# Side-chain changes in a minibinder against peroxiredoxin Bcp

The target was bacterial Bcp, a peroxiredoxin that reduces peroxides. Its site consisted mostly of loops, with a short stretch of helix, and mixed exposed nonpolar side chains with polar and charged ones.

Target sequence: MALQVGDVAPEFELPASSNRTVKLSDFRGKKKVLLAFYPFAFSPVCSLQLPGLQQSLDKFQALNTEVLGISVDSKHSSTAFAEHLKLDFPLVSDFNKETTAAYGVLREGGFAERALFVIDKEGRIAYAHVNAIGEVPDNAPVFEVLQQLP

Starting sequence of the 81-residue helical binder: SELALSRMLNAQIDMMVRFIEHLIAVIRAGEGYSAEELADEIKDYFNFMREYFSGKPKQAQRVEDSIAELKRKNPDILNFN

This is the structural model for those sequences.
Amino acid sequence: MALQVGDVAPEFELPASSNRTVKLSDFRGKKKVLLAFYPFAFSPVCSLQLPGLQQSLDKFQALNTEVLGISVDSKHSSTAFAEHLKLDFPLVSDFNKETTAAYGVLREGGFAERALFVIDKEGRIAYAHVNAIGEVPDNAPVFEVLQQLP
Amino acid sequence: SELALSRMLNAQIDMMVRFIEHLIAVIRAGEGYSAEELADEIKDYFNFMREYFSGKPKQAQRVEDSIAELKRKNPDILNFN
């Protein structure tokens, strides 16, 4: 069952696209985080969702928000996908599926739901929404929450 | 139109197959993750393809045909059900 507003965001330290490592607690006290789960690199809808986040990246940055994509892909696949889409934000690789399961968005088939979480500077979920797997997420509610958070 | 949508969905499936072929090439080159780890990723990718296209009979059949062909070409790596 997906995490809800008010829950403590589970910690992770995971490899990501382009030989990066992302640790969630590095943002504690510094930045808000948009954590965008998606099913798989090169799968349907992801080629609209992730470039849409890229196109709004300046707006997220103006709201002191780090954008992170996350899936069960290997870092190899995440890097290929980020390069293909020319993304400037990391695609985090939850290859062992532990983080995806901890957020309650691991599907029976072994891949993530399409879900958005906003994590505030104190490490708590401030927004949570699970989309249908074929639905492009609406970012407007995310911006409303971000604008209200310090 | 139905024909235009069907062509777009088939092209999407074909792009996913080409990506899987790339992953297989990475396995054969011995770069990064173990062959078993990448084969598990491909297995889960197949699960996604089957689920996503299950409501579209022509695309579901194309998915199964593509999976079968990938397994036929790579039985040493893709030896799972």

All structures and outcomes here were computed rather than measured, and real binding may differ. Each step made one or more changes in the working design, the best binder up to that point, and was compared with it.

## The face over the target's Pro39–Pro44 loop

In step 1, F19Y left predicted binding about the same. Binder Phe19 had rested against target Ala41, Phe42 and Ser77. Tyrosine added a hydrogen bond to Ser77 but gave up Ala41, apparently an even trade, and phenylalanine was retained.

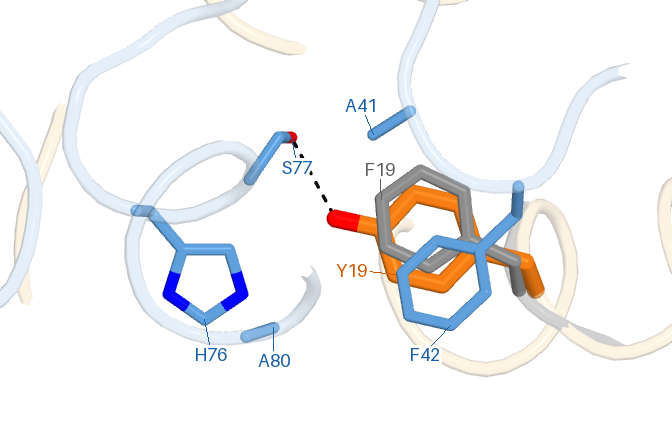
F19Y near target Ala41, Phe42 and Ser77, with the old side chain in gray, the new one in orange and target residues in blue. Here and below, any dashes link polar atoms that lie close in one sampled model; only those that persist from model to model count as bonds in the text.

Step 2 combined F19V, Y45K and F48Y and was computed to be neutral. Binder Val19 reached only target Phe42. Binder Lys45 exchanged a hydrogen bond to the target's Ala41 backbone for a salt bridge with its Asp73, while binder Tyr48 lost target Pro44. Contacts made by binder Met16 and Glu51 also disappeared. The new charge pair may have offset these losses, but the set was not adopted.

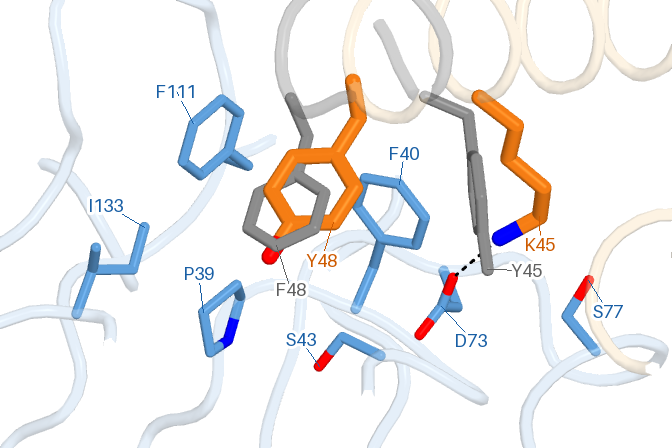
F48Y and Y45K with target Pro39, Phe40, Asp73 and Phe111.

Y45V, alone in step 3, was predicted to weaken binding. Binder Tyr45 had lain against target Phe40 while bonding to the Ala41 backbone. The variant could not be placed reliably, so it is only an inference that valine was too short and nonpolar to fill that role.

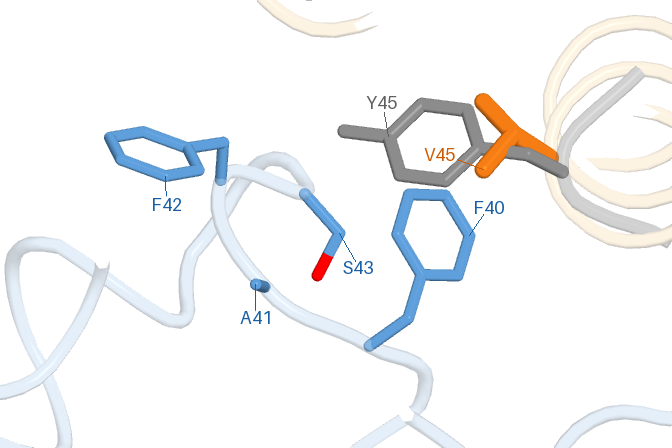
Y45V beside target Phe40, Ala41, Phe42 and Ser43.

With Y45F, E51K and Y52M in step 4, the modelled interface deteriorated sharply. No dependable arrangement of the complex emerged. The changes removed the hydroxyl of binder Tyr45, reversed the charge facing target Arg107, and replaced the ring covering target Pro44, Ile133 and Gly134. Any of these could have contributed.

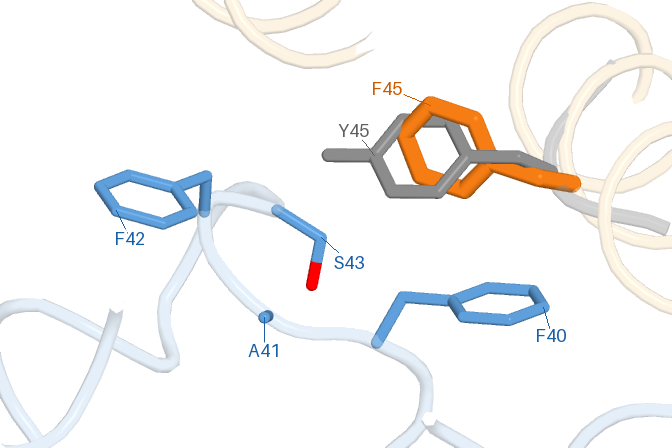
Y45F, with the variant laid onto the earlier design's pose, near target Phe40 and Ala41.

Step 5 introduced Q12L, E37N and F48A, which were computed to be unfavorable. Binder Phe48 had spanned target Pro39, Phe40, Ser43, Pro44 and Phe111, whereas alanine reached only the phenylalanines. Binder Leu12 could not form glutamine's hydrogen bond to the target's Phe42 backbone, and binder Asn37 stayed against target Phe95. Loss of the large ring is a plausible cause, although it was not isolated.

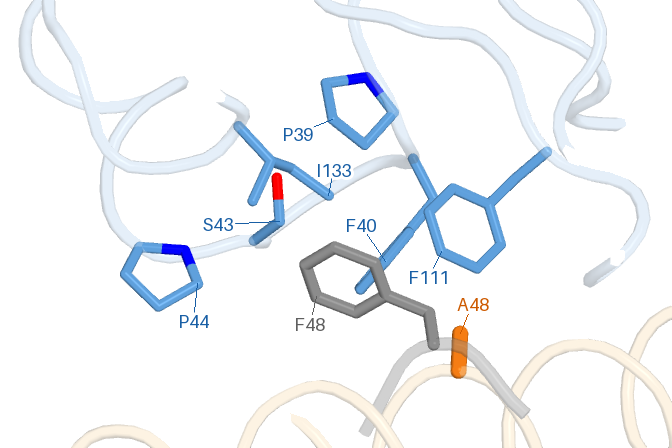
F48A among target Pro39, Phe40, Pro44 and Phe111.

In step 6, D44V made no appreciable difference to the modelled interface and was set aside. Binder Asp44 had formed a salt bridge with target Lys97. Valine lost it, remained against target Phe40 and gained Gly110 and Phe111, suggesting that nonpolar contact could substitute for the charge pair.

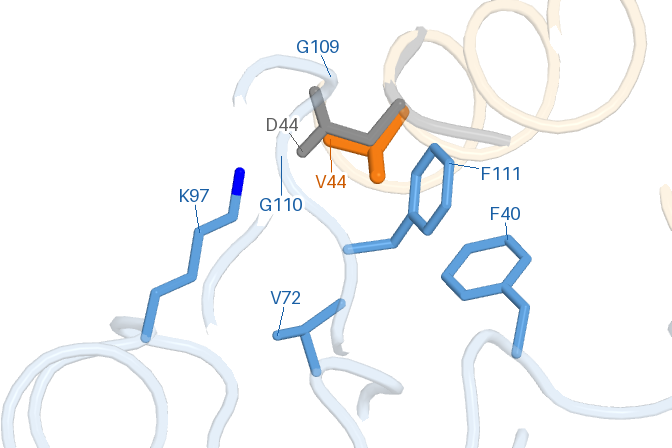
D44V with target Phe40, Lys97, Gly110 and Phe111.

Q12E, in step 7, was predicted to strengthen binding and entered the working design. Binder Glu12 still lay against target Pro44 but lacked the hydrogen bond that glutamine had made to the Phe42 backbone. These contacts do not explain the gain.

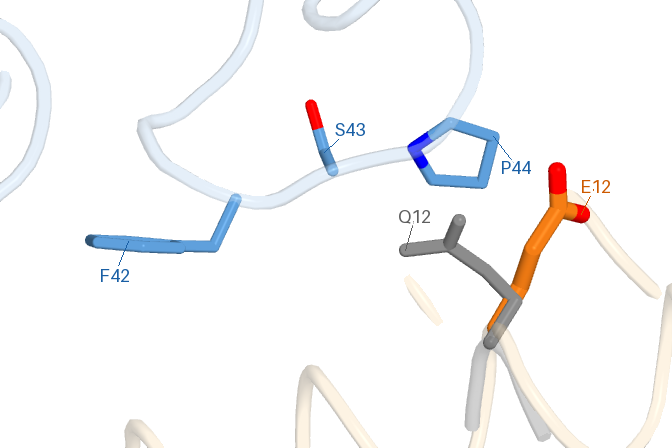
Q12E beside target Phe42, Ser43 and Pro44.

## Around target Gly109, Asp73 and His76

Step 8, N47W, was predicted to destabilize the complex. Binder Asn47 had hydrogen-bonded to the backbone of target Gly109. Tryptophan touched both Gly109 and Phe111 but lost that bond, which suggests that the small polar contact was worth more here than added aromatic surface.

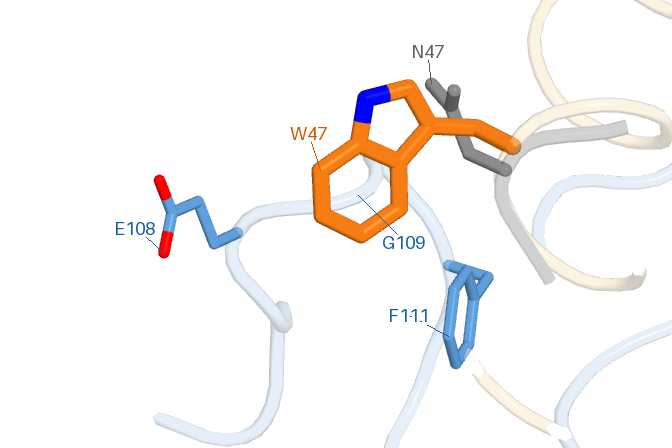
N47W near target Glu108, Gly109 and Phe111.

After D44V, Y45R and Q61K in step 9, predicted binding was much stronger, and all three were carried forward. Binder Arg45 preserved tyrosine's contact with target Phe40 and its bond to the Ala41 backbone, and added a salt bridge with Asp73. Binder Val44 lay against target Gly110 and Phe111, while binder Lys61 had no consistent partner on the target. Elsewhere, binder Met16 gained target Phe40, and binder His22 formed a hydrogen bond with target His76.

Arginine suits such a spot because its long stem can lie along a ring while its charged tip donates hydrogen bonds. Since D44V alone had been neutral, Y45R is the likeliest contributor, though it was never tested separately.

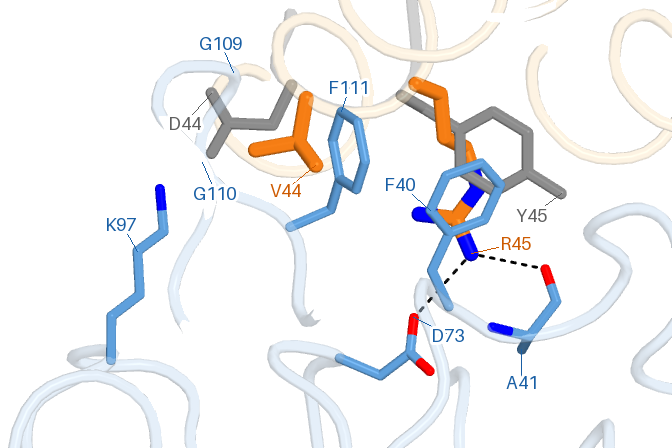
D44V and Y45R with target Phe40, Ala41, Asp73 and Phe111.

Step 10 made F19L, L23M and E37H, and predicted binding was much weaker. Binder Phe19 had covered target Phe42, Ser77 and Ala80, but leucine retained only Phe42. Binder Met23 lost a marginal contact with the target helix, binder His22 parted from target His76, and binder His37 still met target Phe95. The pattern suggests a loosened hold on that helix.

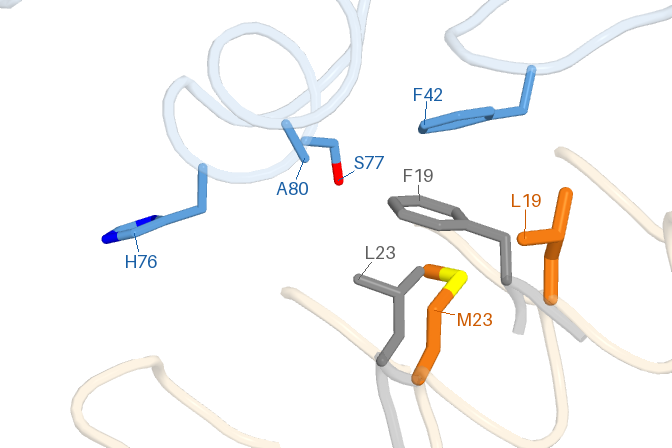
F19L and L23M facing target Phe42, His76, Ser77 and Ala80.

## The flanks at target Ser74 and Arg107

E41L, F48Y and E51R, in step 11, were computed to be highly unfavorable. The binder's position became uncertain, leaving only the earlier contacts to interpret. Binder Glu41 had hydrogen-bonded to target Ser74 and Ser77, despite the like charge of nearby Asp73, and a leucine side chain cannot make such bonds. E51R also removed the acidic partner of target Arg107.

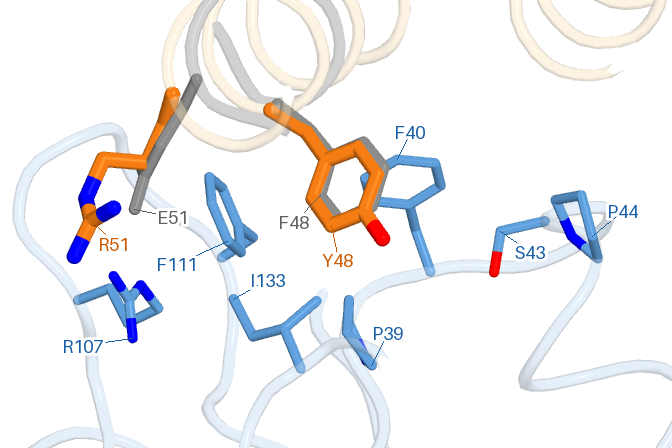
F48Y and E51R with target Phe40, Pro44, Arg107 and Phe111.

In step 12, V44S, E51R and Y52W were predicted to destabilize the complex greatly. Binder Ser44 bonded to target Lys97, and binder Trp52 extended onto target Val45. However, binder Arg51 placed a positive charge beside target Arg107, and binder Met16 lost target Phe40. Repulsion in place of a salt bridge may have outweighed the new contacts.

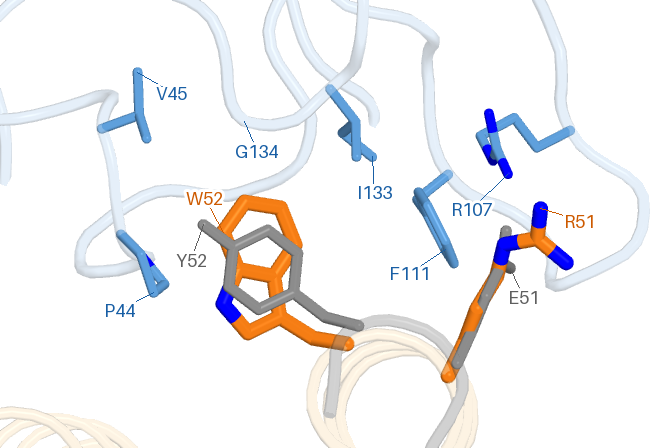
Y52W and E51R near target Pro44, Val45, Arg107 and Ile133.

Step 13 brought H22I, E37Y and E51A, and the modelled interface deteriorated markedly. Binder Ile22 and Ala51 no longer engaged the target, removing the hydrogen bond to its His76 and the salt bridge with its Arg107. Binder Tyr37 simply kept the contact with target Phe95. The loss of polar links at both ends of the site probably mattered.

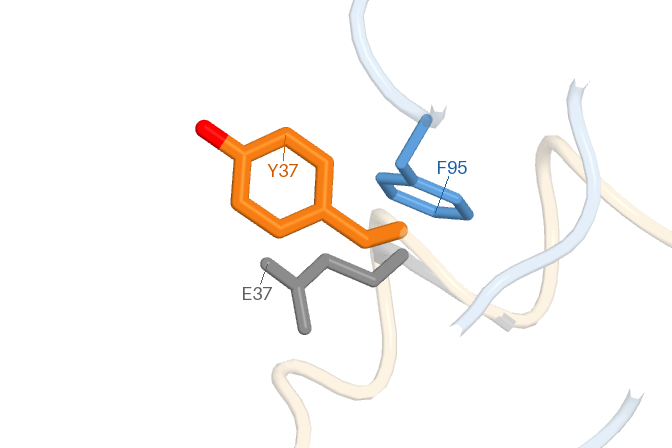
E37Y beside target Phe95.

H22Y, E41T and Y52F followed in step 14 and were predicted to weaken binding substantially. Binder Tyr22 lost target His76, and the shorter binder Thr41 gave up the bonds to target Ser74 and Ser77, only grazing Phe95. Binder Phe52 preserved tyrosine's contacts, which points toward the other two changes.

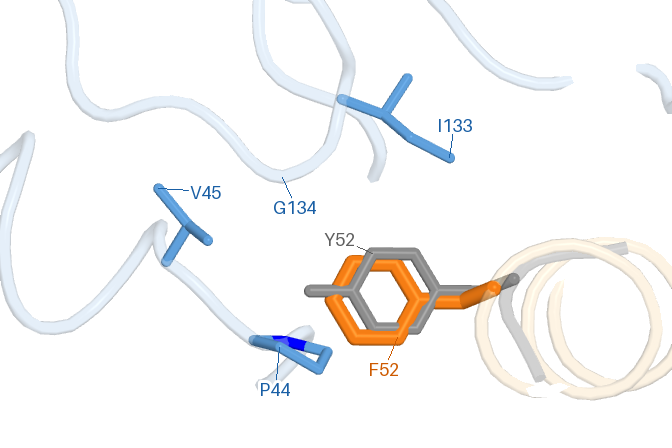
Y52F with target Pro44, Ile133 and Gly134.

With A35K, V44D and Y52F in step 15, predicted binding was essentially unchanged, and the working design stood. Binder Lys35 made no lasting target contact. Binder Asp44 recovered the bridge with target Lys97, while binder Met16 lost target Phe40. Binder Phe52 again covered target Pro44, Ile133 and Gly134, suggesting that the ring mattered more than its hydroxyl.

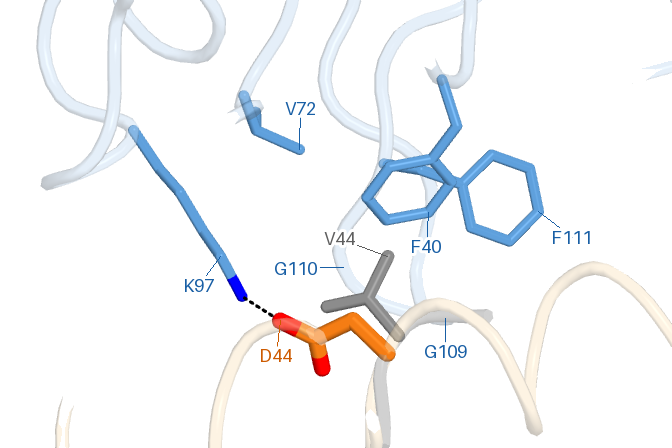
V44D near target Phe40, Lys97 and Gly110.

Step 16 combined L38D, F53Y and E64Q, and the modelled interface improved, so all three were kept. Binder Asp38 lost leucine's faint contact with target Ser74, binder Tyr53 brushed target Pro44, and binder Gln64 had no steady partner on the target. Binder Val44 gained target Phe40. These small shifts do not clearly account for the result.

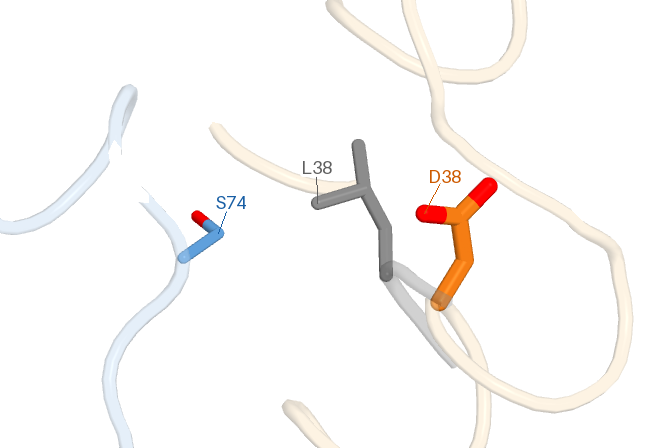
L38D near target Ser74.

E51R alone, in step 17, was computed to be unfavorable. The salt bridge between binder Glu51 and target Arg107 gave way to neighboring positive charges. This isolated a cost that probably also contributed in steps 11 and 12.

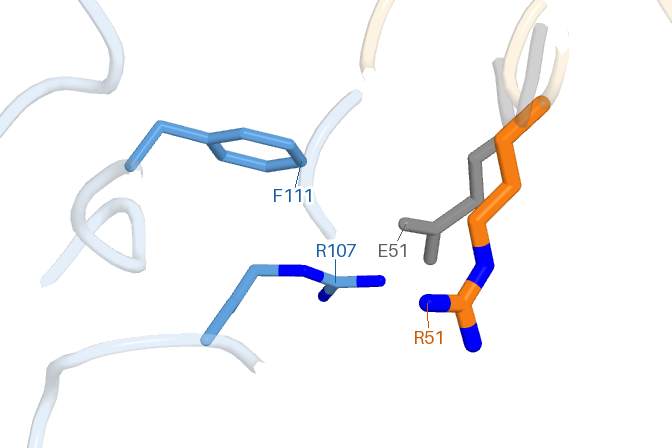
E51R with target Arg107 and Phe111.

In step 18, V44E, F48I and Y52V made predicted binding far weaker. The variant had no reliable placement on the target. Binder Phe48 and Tyr52 had together covered the surface from target Phe40 and Phe111 across to Pro44 and Ile133, which smaller branched side chains presumably could not span. An effect of binder Glu44 cannot be excluded.

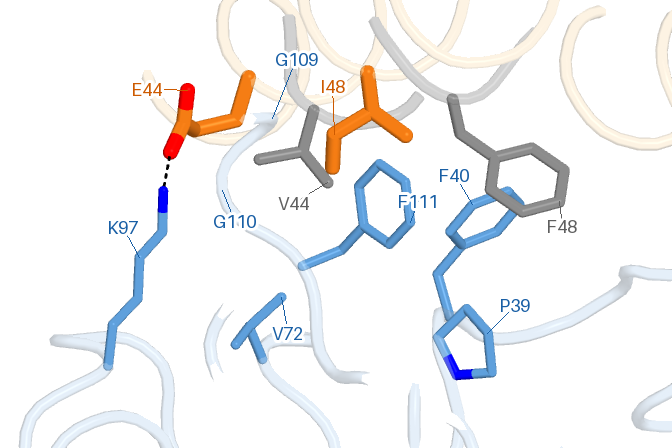
F48I and V44E among target Pro39, Phe40, Lys97 and Phe111.

## The whole interface

The best design came from step 16 and carried Q12E, L38D, D44V, Y45R, F53Y, Q61K and E64Q. Its complex was modelled with confidence, and its predicted binding was much stronger than that of the starting design.

Final sequence: SELALSRMLNAEIDMMVRFIEHLIAVIRAGEGYSAEEDADEIKVRFNFMREYYSGKPKQAKRVQDSIAELKRKNPDILNFN

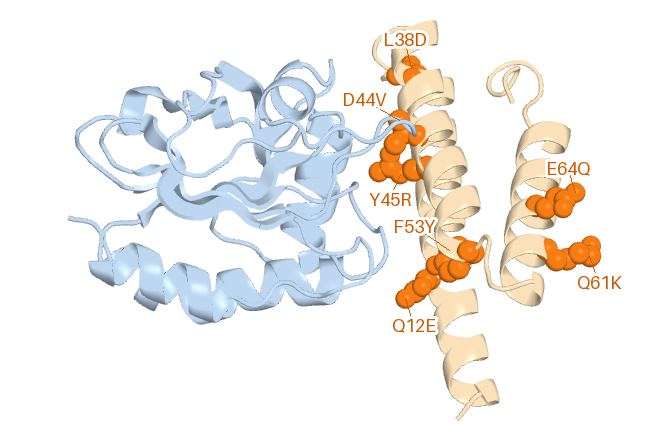
The final complex, with the target in pale blue, the binder in pale orange and side chains that differ from the start as orange spheres.

The predictions favor aromatic rings at binder positions 19, 48 and 52, covering the target's Pro39–Pro44 loop and its neighbors. At binder position 45 they favor arginine, which reached target Phe40, Ala41 and Asp73 together. Around this core, they favor binder Glu51 opposite target Arg107, binder Asn47 at target Gly109, binder Glu41 at target Ser74 and Ser77, and binder His22 at target His76. Glutamate was preferred to glutamine at binder position 12, while position 44 accepted valine or aspartate.

The clearest things to avoid in the binder are arginine at 51, valine at 45 and tryptophan at 47, each computed to be unfavorable alone. Shrinking the rings at 48 and 52 or removing the hydrogen bonds at 22 and 41 also appears costly, although that evidence, like the case for Arg45, came from combined changes.